Side-chain swaps in a nanobody against a NarL/FixJ family response regulator

The target is a DNA-binding NarL/FixJ family response regulator from Armatimonas.

Target sequence: MSTQPNRITTSCPLTPALKNLLETAVLLRTTNNKILADYLCVSEETVKSGFRRIGQQIQTHSRSETLLHALLQGWVVPPFEFRS

Starting nanobody (VHH), numbered sequentially along the chain: EVQLVESGGGLVQPGGSLRLSCAASGRSISKYDMAWYRQAPGKGRELVAGIISTGTAMYADSVKGRFTISRDNAKNTLYLQMNSLRPEDTAVYYCAAIRFRDDDDDDTVNNGFYYWGQGTLVTVSS

Structure prediction before any mutation:
Amino acid sequence: MSTQPNRITTSCPLTPALKNLLETAVLLRTTNNKILADYLCVSEETVKSGFRRIGQQIQTHSRSETLLHALLQGWVVPPFEFRS
Amino acid sequence: EVQLVESGGGLVQPGGSLRLSCAASGRSISKYDMAWYRQAPGKGRELVAGIISTGTAMYADSVKGRFTISRDNAKNTLYLQMNSLRPEDTAVYYCAAIRFRDDDDDDTVNNGFYYWGQGTLVTVSS
């Protein structure tokens, strides 16, 4: 498997990493460290640290809570938002 | 597969109240994050309230203090209590079930999902 995502051609930007982490989690429907790290071309530790920093900043206690909060605030959009 | 059926919509005057229900079948909702979205005529869907599987509720600013999301896992049902309704709350309301795959999921849970109900219409008008 290559170090870059297939068919989803977003490059692996290192910055601004936190929003991109959440966008990727919503797009791929996962908070799995390995899947996200592979897609983003970062380490699993970077993914873990990213979620920890976001959780501390917005006062959430799980990755699901973090993602639901981001969806609520409109920071990220789920894949089907444009099929109204 | 999860099937979601919304009910409780209707016509109500400004300042009124409605309670929406979302009956789930196929799977227990206890493991899922649940949400209410709404779509006003000619507009995109917006998230109005969510509740994570552990029970924490979150709300869009436009509905805070007026809407309350809750779930009854024994009835496999999600609720939205809507008070102090305004004409701008007029929309089709959709129930959603959301699962994000995480590191601890076993082999049988390979992908997350978004499931949507068919919607129930709420009209707030004099």

All structures and effects on binding described here come from computation, not from measurement.

1. The first mutant has tryptophan in place of Phe100, in the binder's CDR3 loop, where the phenyl ring rests against target Val26, Arg29, Thr30 and Leu67. Computed binding goes up, and this mutant becomes the parent sequence. Trp100 keeps target Val26, Arg29 and Leu67, leaves Thr30, and reaches Ser64 and Leu71. The larger ring probably fills more of this partly hydrophobic surface.

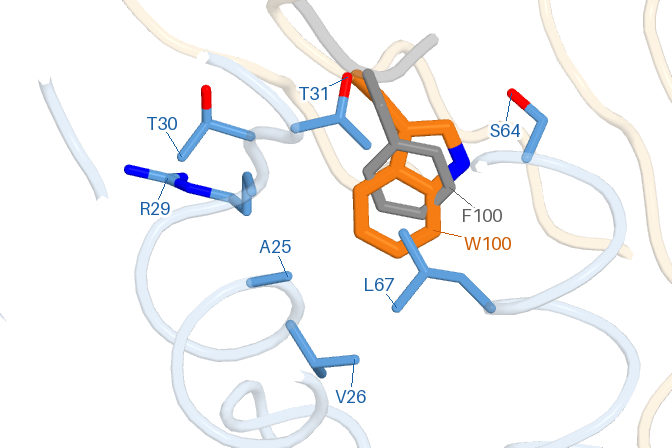
Tryptophan (orange) in place of binder Phe100 (gray), with target residues in blue, including Val26, Arg29, Ser64 and Leu67. The close-ups each come from a single predicted structure, whose polar contacts are dashed; the text follows the consensus of the predictions, so the two can differ.

2. Three swaps come together: tyrosine in place of Ile52 in CDR2, and isoleucine in place of Arg101 and proline in place of Gly112 in CDR3. Ile52 touches target Glu65 and Leu68. Arg101 makes backbone hydrogen bonds along target Arg29 to Asn32 and lies against Thr30 and Ile35, while Gly112 bonds to the backbone of target Arg29. Predicted affinity falls sharply, and the parent sequence stays. The mutant cannot be placed reliably on the target, so there are no new contacts to read. Proline restricts the backbone and lacks an amide hydrogen, which could disturb the loop, but any of the three swaps may be responsible.

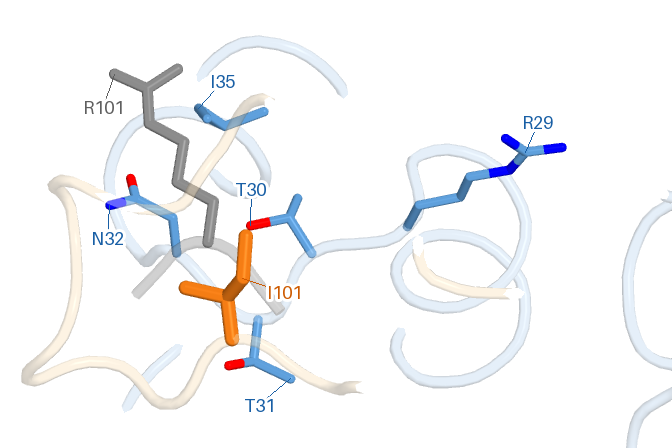
Isoleucine in place of binder Arg101, beside target Arg29, Thr30, Thr31, Asn32 and Ile35.

3. Glutamate goes in place of Met58, a CDR2 residue lying across target Glu65, Leu68 and His69. The mutant scores about level with the parent sequence and is not kept. Glu58 hydrogen-bonds to target His69 and touches Leu72. Elsewhere, binder Trp100 trades target Leu71 for Thr31, and binder Gly112 loses its backbone bond. The new polar contact may roughly offset what is lost.

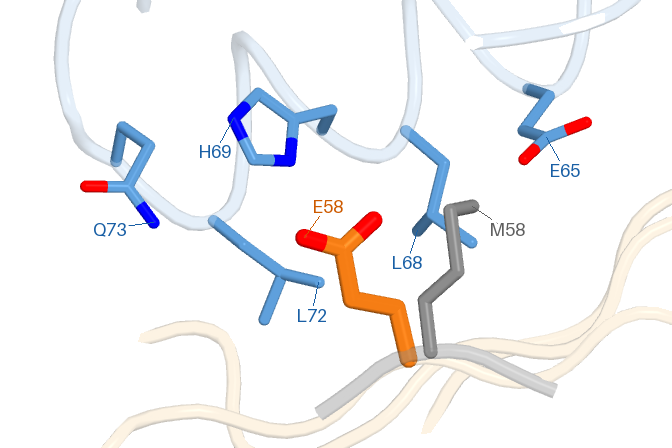
Glutamate in place of binder Met58, with target Glu65, Leu68, His69 and Leu72.

4. This mutant carries lysine in place of Gly112, the CDR3 residue whose backbone pairs with that of target Arg29. The modelled interaction gets weaker, so glycine stays. Lys112 finds no lasting partner, and binder Asp103 loses its packing against target Asn32 and a hydrogen bond to Asn33. New contacts form from binder Trp100 to target Thr31 and from binder Phe113 to target Arg29, but apparently do not compensate. Glycine may permit a loop shape that is harder to reach with a side chain attached.

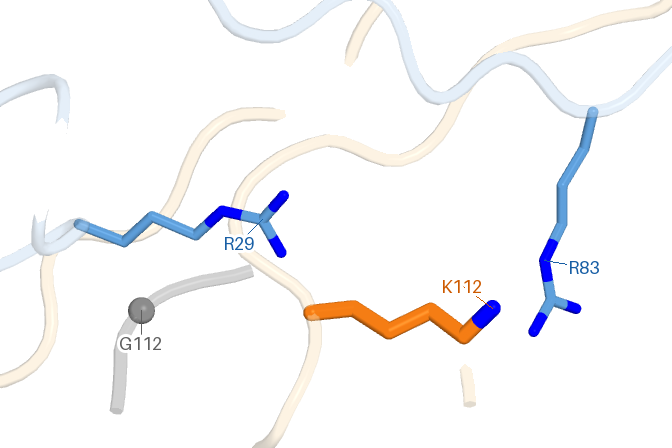
Lysine in place of binder Gly112, with the old binder overlaid on the new pose and target Arg29 and Arg83 drawn.

5. Leucine in place of Lys31 in CDR1 and leucine in place of Ile52 now accompany lysine in place of Gly112. Binder Lys31 has no stable contact, Ile52 meets target Glu65 and Leu68, and Gly112 bonds to target Arg29. Computed binding goes down, and none of the swaps is kept. Leu31 and Lys112 make no lasting contact, while Leu52 sits against target Ser64 and Glu65. Binder Phe113 gains target Arg29, but binder Arg101 leaves target Ile35 and binder Asp103 loses part of its hold on target Asn32 and Asn33. The resemblance to mutant 4 suggests that Lys112 could account for the decline.

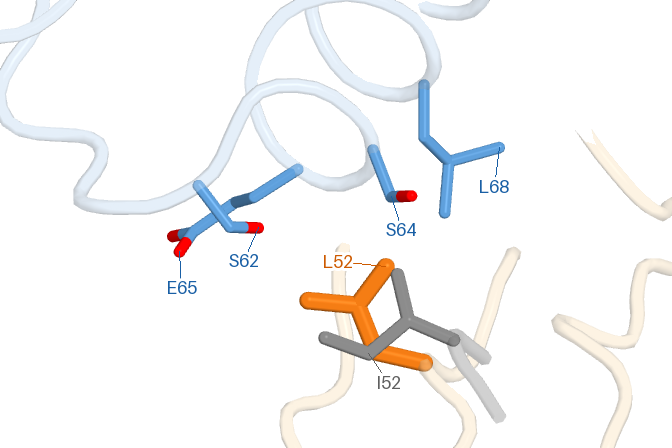
Leucine in place of binder Ile52, near target Ser62, Ser64, Glu65 and Leu68.

6. Threonine goes in place of Asp102, a CDR3 residue that hydrogen-bonds through its backbone to target Asn32. Predicted affinity rises, and the parent sequence now carries both Trp100 and Thr102. The backbone bond is unchanged. Binder Tyr37, in the framework, gains contact with target Phe80, and binder Trp100 loses target Leu71. The local contacts do not explain the gain. Removing one charge from a run of aspartates, or adding a β-branched residue, may help the loop settle into its bound shape.

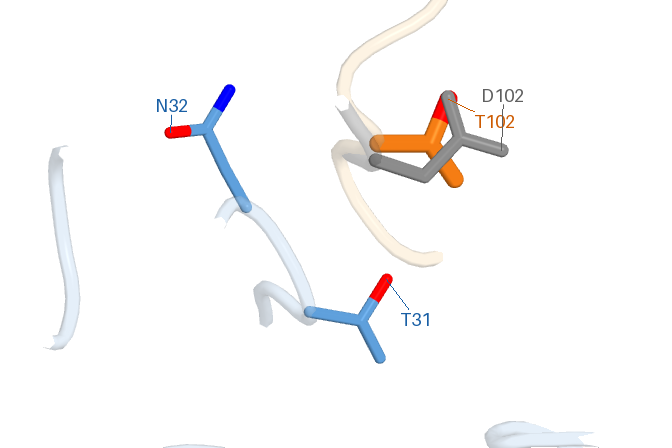
Threonine in place of binder Asp102, beside target Thr31 and Asn32.

7. Glutamate in place of Met58 returns on the new parent sequence, where the methionine spans target Glu65, Leu68, His69 and Leu72. Computed binding is essentially unchanged, and methionine is retained. Glu58 lies against target Leu68, His69 and Leu72 and again hydrogen-bonds to the histidine. Binder Thr56 picks up target Glu65, and binder Trp100 picks up target Thr30. Glutamate seems long enough to preserve much of methionine's reach along this helix.

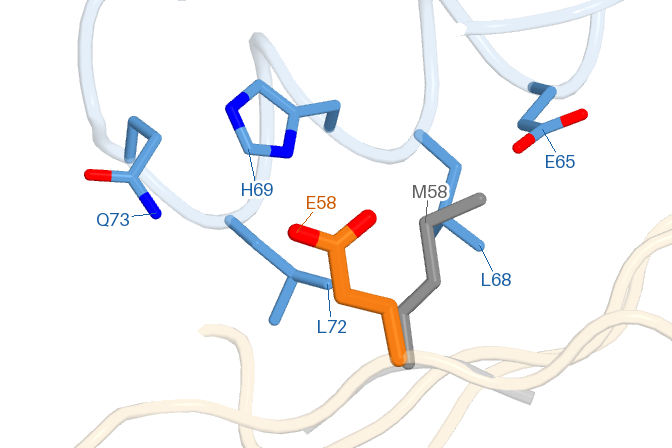
Glutamate in place of binder Met58, facing target Glu65, Leu68, His69, Leu72 and Gln73.

8. The swaps are lysine in place of Ile52 and isoleucine in place of Tyr59, both in CDR2, and asparagine in place of Asp103 in CDR3. Ile52 contacts target Ser64 and Glu65, Tyr59 grazes target Leu72, and Asp103 hydrogen-bonds to target Asn32 and Asn33. The mutant scores below the parent sequence and is dropped. Lys52 bonds to target Ser62 and Ser64, Ile59 remains peripheral, and binder Trp100 and Trp116 gain some packing. Asn103 still bonds to the backbone of target Asn33 but no longer to either asparagine's side chain. Losing the carboxylate, a strong hydrogen-bond acceptor, is a plausible cost, though this mutant does not isolate it.

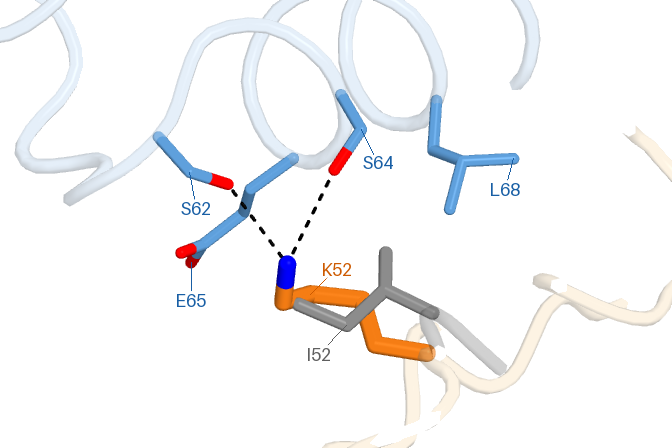
Lysine in place of binder Ile52, with target Ser62, Ser64, Glu65 and Leu68.

9. Threonine goes in place of Ile52, which sits against target Ser64 and Glu65. Predicted affinity holds about steady, and the parent sequence keeps isoleucine. Thr52 retains only target Glu65, which binder Thr56 now touches too, and binder Tyr37 loses target Phe80. A smaller, more polar β-branched residue appears adequate here, suggesting that isoleucine's full hydrophobic bulk is not essential.

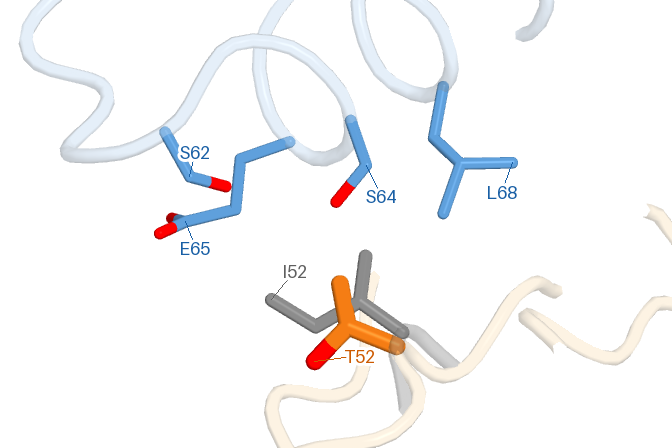
Threonine in place of binder Ile52, beside target Ser62, Ser64, Glu65 and Leu68.

10. This mutant has valine in place of Tyr114, near the end of CDR3. The tyrosine hydrogen-bonds to the backbone of target Val26 and leans on Arg29, Pro78 and Pro79. The modelled interaction is about as strong as before, and the swap is not carried forward. Val114 only brushes target Arg29. The contacts do not explain why so little changes; the tyrosine may contribute less than its close fit suggests.

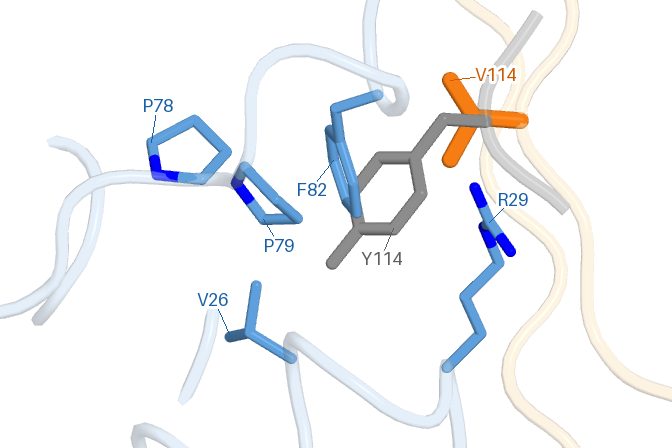
Valine in place of binder Tyr114, with target Val26, Arg29, Pro78 and Pro79.

11. Glutamate in place of Asp33 in CDR1 is combined with leucine in place of Trp100 and tyrosine in place of Arg101. Binder Asp33 hydrogen-bonds to target Ser64, Trp100 covers target Val26, Arg29, Thr31 and Leu67, and Arg101 pairs with the target backbone at Arg29, Thr31 and Asn32. Computed binding goes down steeply, leaving the parent sequence in place. Glu33 touches target Ser64 without the hydrogen bond, Leu100 reaches only target Ser64 and Leu67, and Tyr101 bonds only to target Thr31. Binder Thr102 and Asp103 also lose their bonds to target Asn32. CDR3 seems to have partly peeled away from the target loop, though no single swap can be blamed.

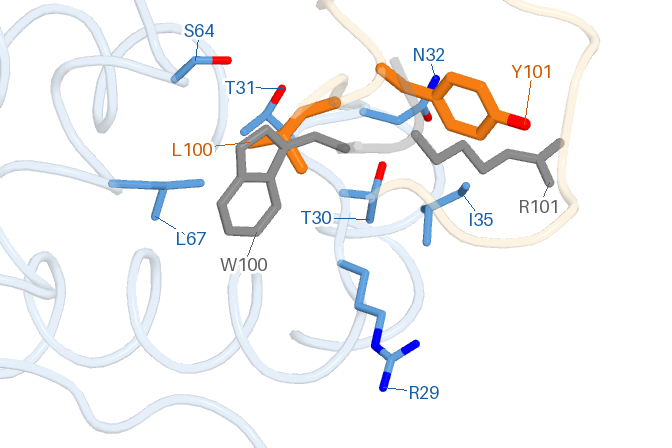
Tyrosine in place of binder Arg101 and leucine in place of Trp100, with target Arg29 to Asn32, Ile35, Ser64 and Leu67.

12. Asparagine goes in place of Met58, whose side chain runs along target Glu65, Leu68, His69 and Leu72. Predicted affinity falls, and methionine stays. Of those target residues, Asn58 touches only Leu72. Since glutamate is tolerated here, polarity alone is an unlikely cause. Asparagine is probably too short to span the helix face and engage target His69.

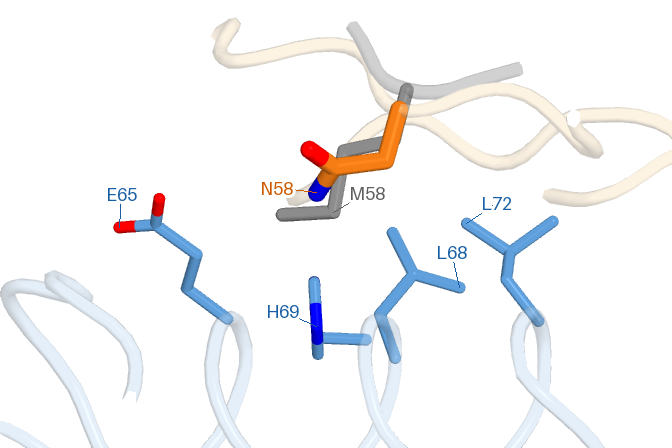
Asparagine in place of binder Met58, opposite target Glu65, Leu68, His69 and Leu72.

13. Next is lysine in place of Trp100, whose ring lies on target Val26, Arg29, Thr31 and Leu67. This mutant scores far below the parent sequence and is set aside. Lys100 holds no stable contact, the binder shifts on the target, and binder Arg101 loses backbone bonds to target Arg29, Thr30 and Thr31. A flexible cation is probably a poor match for a partly nonpolar patch bordered by an arginine. The ring may also be what positions the neighbouring backbone for pairing.

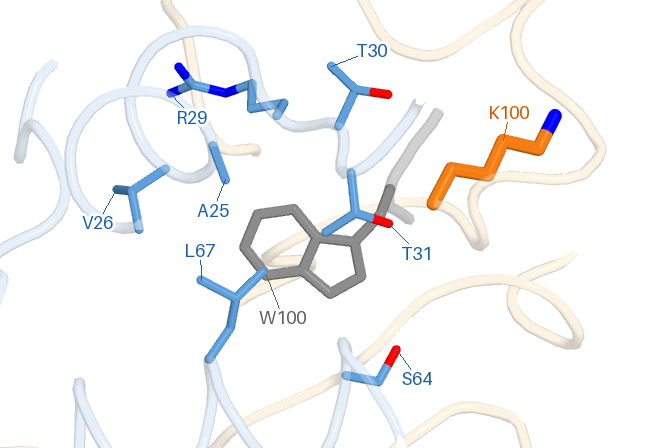
Lysine in place of binder Trp100, with target Val26, Arg29, Thr31 and Leu67 among the residues drawn.

14. Arginine goes in place of Trp100, at the same patch of target Val26, Arg29, Thr31 and Leu67. The modelled interaction gets weaker, and tryptophan is retained. Arg100 has no persistent partner, the binder again moves, and binder Arg101 loses its backbone bonds to target Arg29 and Thr30. The penalty is smaller than with lysine, but both results point to a preference for a broad, uncharged ring.

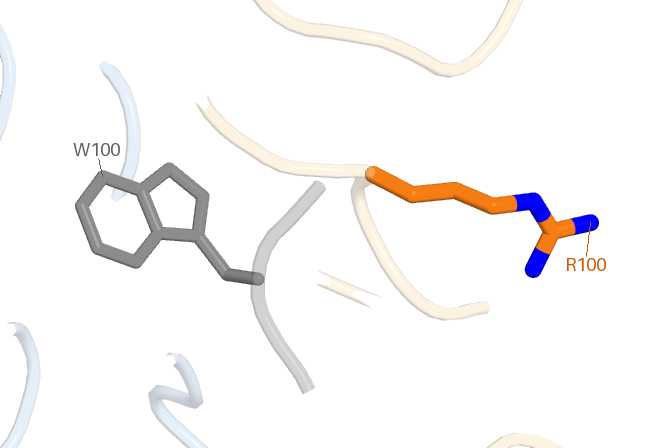
Arginine in place of binder Trp100, with the old binder overlaid on the new pose and no target residues drawn.

15. This mutant has leucine in place of Tyr59 in CDR2, with glycine in place of Asn111 and leucine in place of Tyr114 in CDR3. Tyr59 skims target Leu72, Asn111 has no regular contact, and Tyr114 engages target Val26, Arg29, Pro78 and Pro79. Computed binding goes up, and all three swaps enter the parent sequence. The new residues touch little: Leu59 grazes target Leu72, Leu114 grazes target Arg29 and Pro79, and Gly111 has no steady partner. Elsewhere, binder Thr56 now touches and hydrogen-bonds to target Glu65, and binder Ile98 meets target Arg29. The benefit may be indirect, through better seating of the loops, and cannot be assigned to one swap.

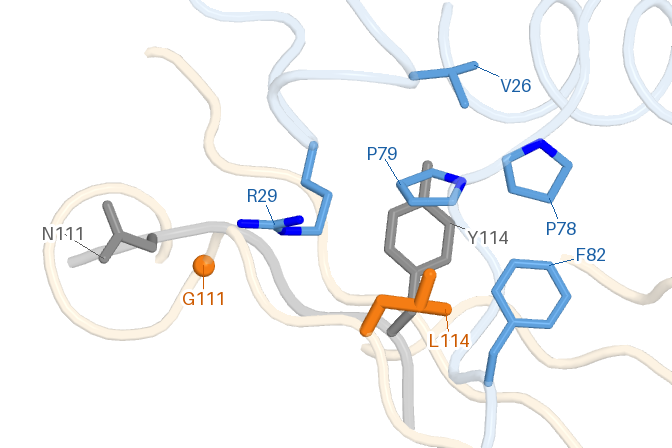
Leucine in place of binder Tyr114 and glycine in place of Asn111, with target Val26, Arg29, Pro78, Pro79 and Phe82.

16. Tyrosine goes in place of Met58, which still covers target Glu65, Leu68, His69 and Leu72. Predicted affinity falls a long way, and the swap is discarded. Tyr58 hydrogen-bonds to target Glu65 and touches Leu68, but misses His69 and Leu72. Binder Thr56 also loses its hold on target Glu65. The rigid ring probably cannot follow the helix as a flexible chain does, and it may displace the threonine from its partner.

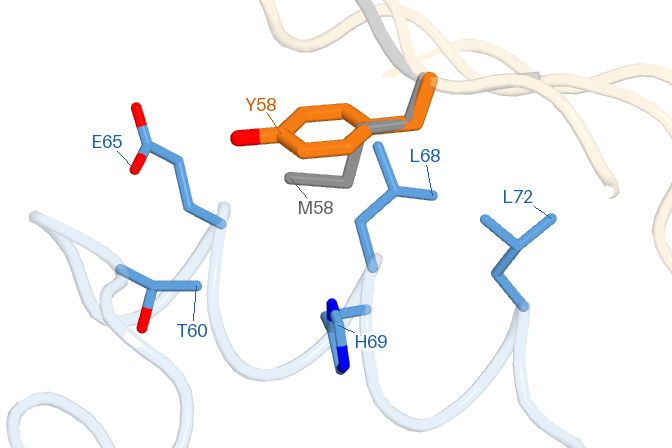
Tyrosine in place of binder Met58, with target Thr60, Glu65, Leu68, His69 and Leu72.

17. Aspartate in place of Thr102 restores the starting residue at a position whose backbone bonds to target Asn32. The modelled interaction gets much weaker, so threonine stays. Asp102 loses that bond and only brushes target Thr31 and Asn32, while binder Leu114 gains target Phe82. The direction agrees with mutant 6. Because aspartate makes the bond in the earlier parent sequence, the likely difference lies in how well each residue supports the shape of the surrounding loop.

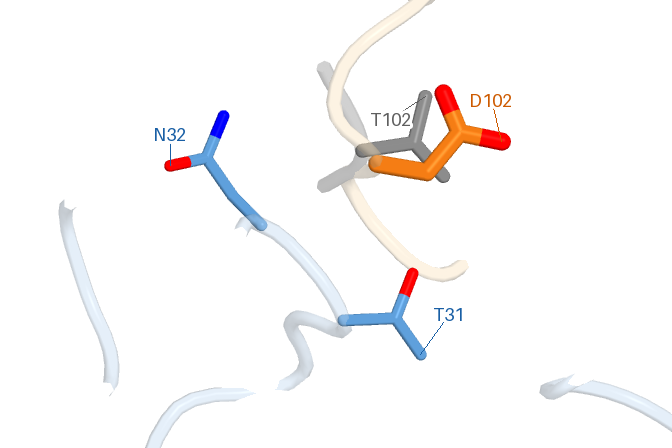
Aspartate in place of binder Thr102, beside target Thr31 and Asn32.

The best design overall is mutant 15, which scores far above the starting nanobody and has a confidently predicted interface. It differs from the start by Leu59, Trp100, Thr102, Gly111 and Leu114.

Final sequence: EVQLVESGGGLVQPGGSLRLSCAASGRSISKYDMAWYRQAPGKGRELVAGIISTGTAMLADSVKGRFTISRDNAKNTLYLQMNSLRPEDTAVYYCAAIRWRTDDDDDTVNGGFLYWGQGTLVTVSS

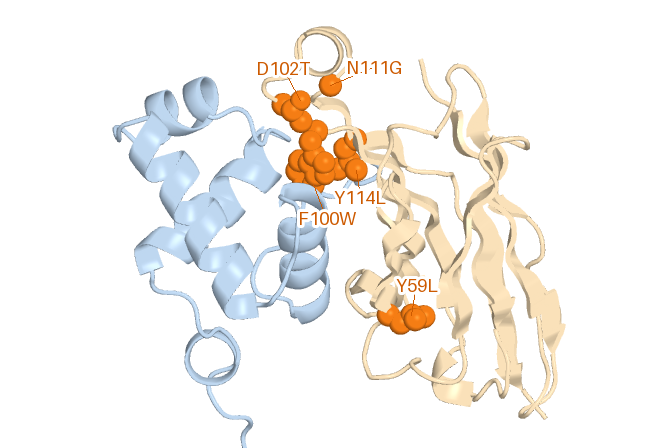
The whole final complex, with the target in pale blue, the binder in pale orange and the side chains that differ from the start as orange spheres.

The predictions favor a binder whose CDR3 backbone pairs with the target loop from Arg29 to Asn32. Binder position 100 does best with a large aromatic ring against target Val26, Arg29 and Leu67, with tryptophan ahead of phenylalanine. Threonine is preferred to aspartate at binder position 102, and glycine to lysine at 112. Binder Arg101 and Asp103 supply much of the hydrogen bonding and, like Asp33, look worth keeping, although each is changed only alongside other swaps.

Against the target helix from Ser64 to Leu72, the predictions favor a long, flexible side chain at binder position 58 that reaches both target His69 and Leu72, as methionine and glutamate do. There is more freedom at binder position 52, which accepts threonine, and at 114, which does not need a ring. Binder Leu59, Gly111 and Leu114 are favored as a set. The swaps to avoid are those predicted to loosen either contact area: a positive charge at 100, lysine at 112, aspartate at 102, and a short asparagine or bulky tyrosine at 58.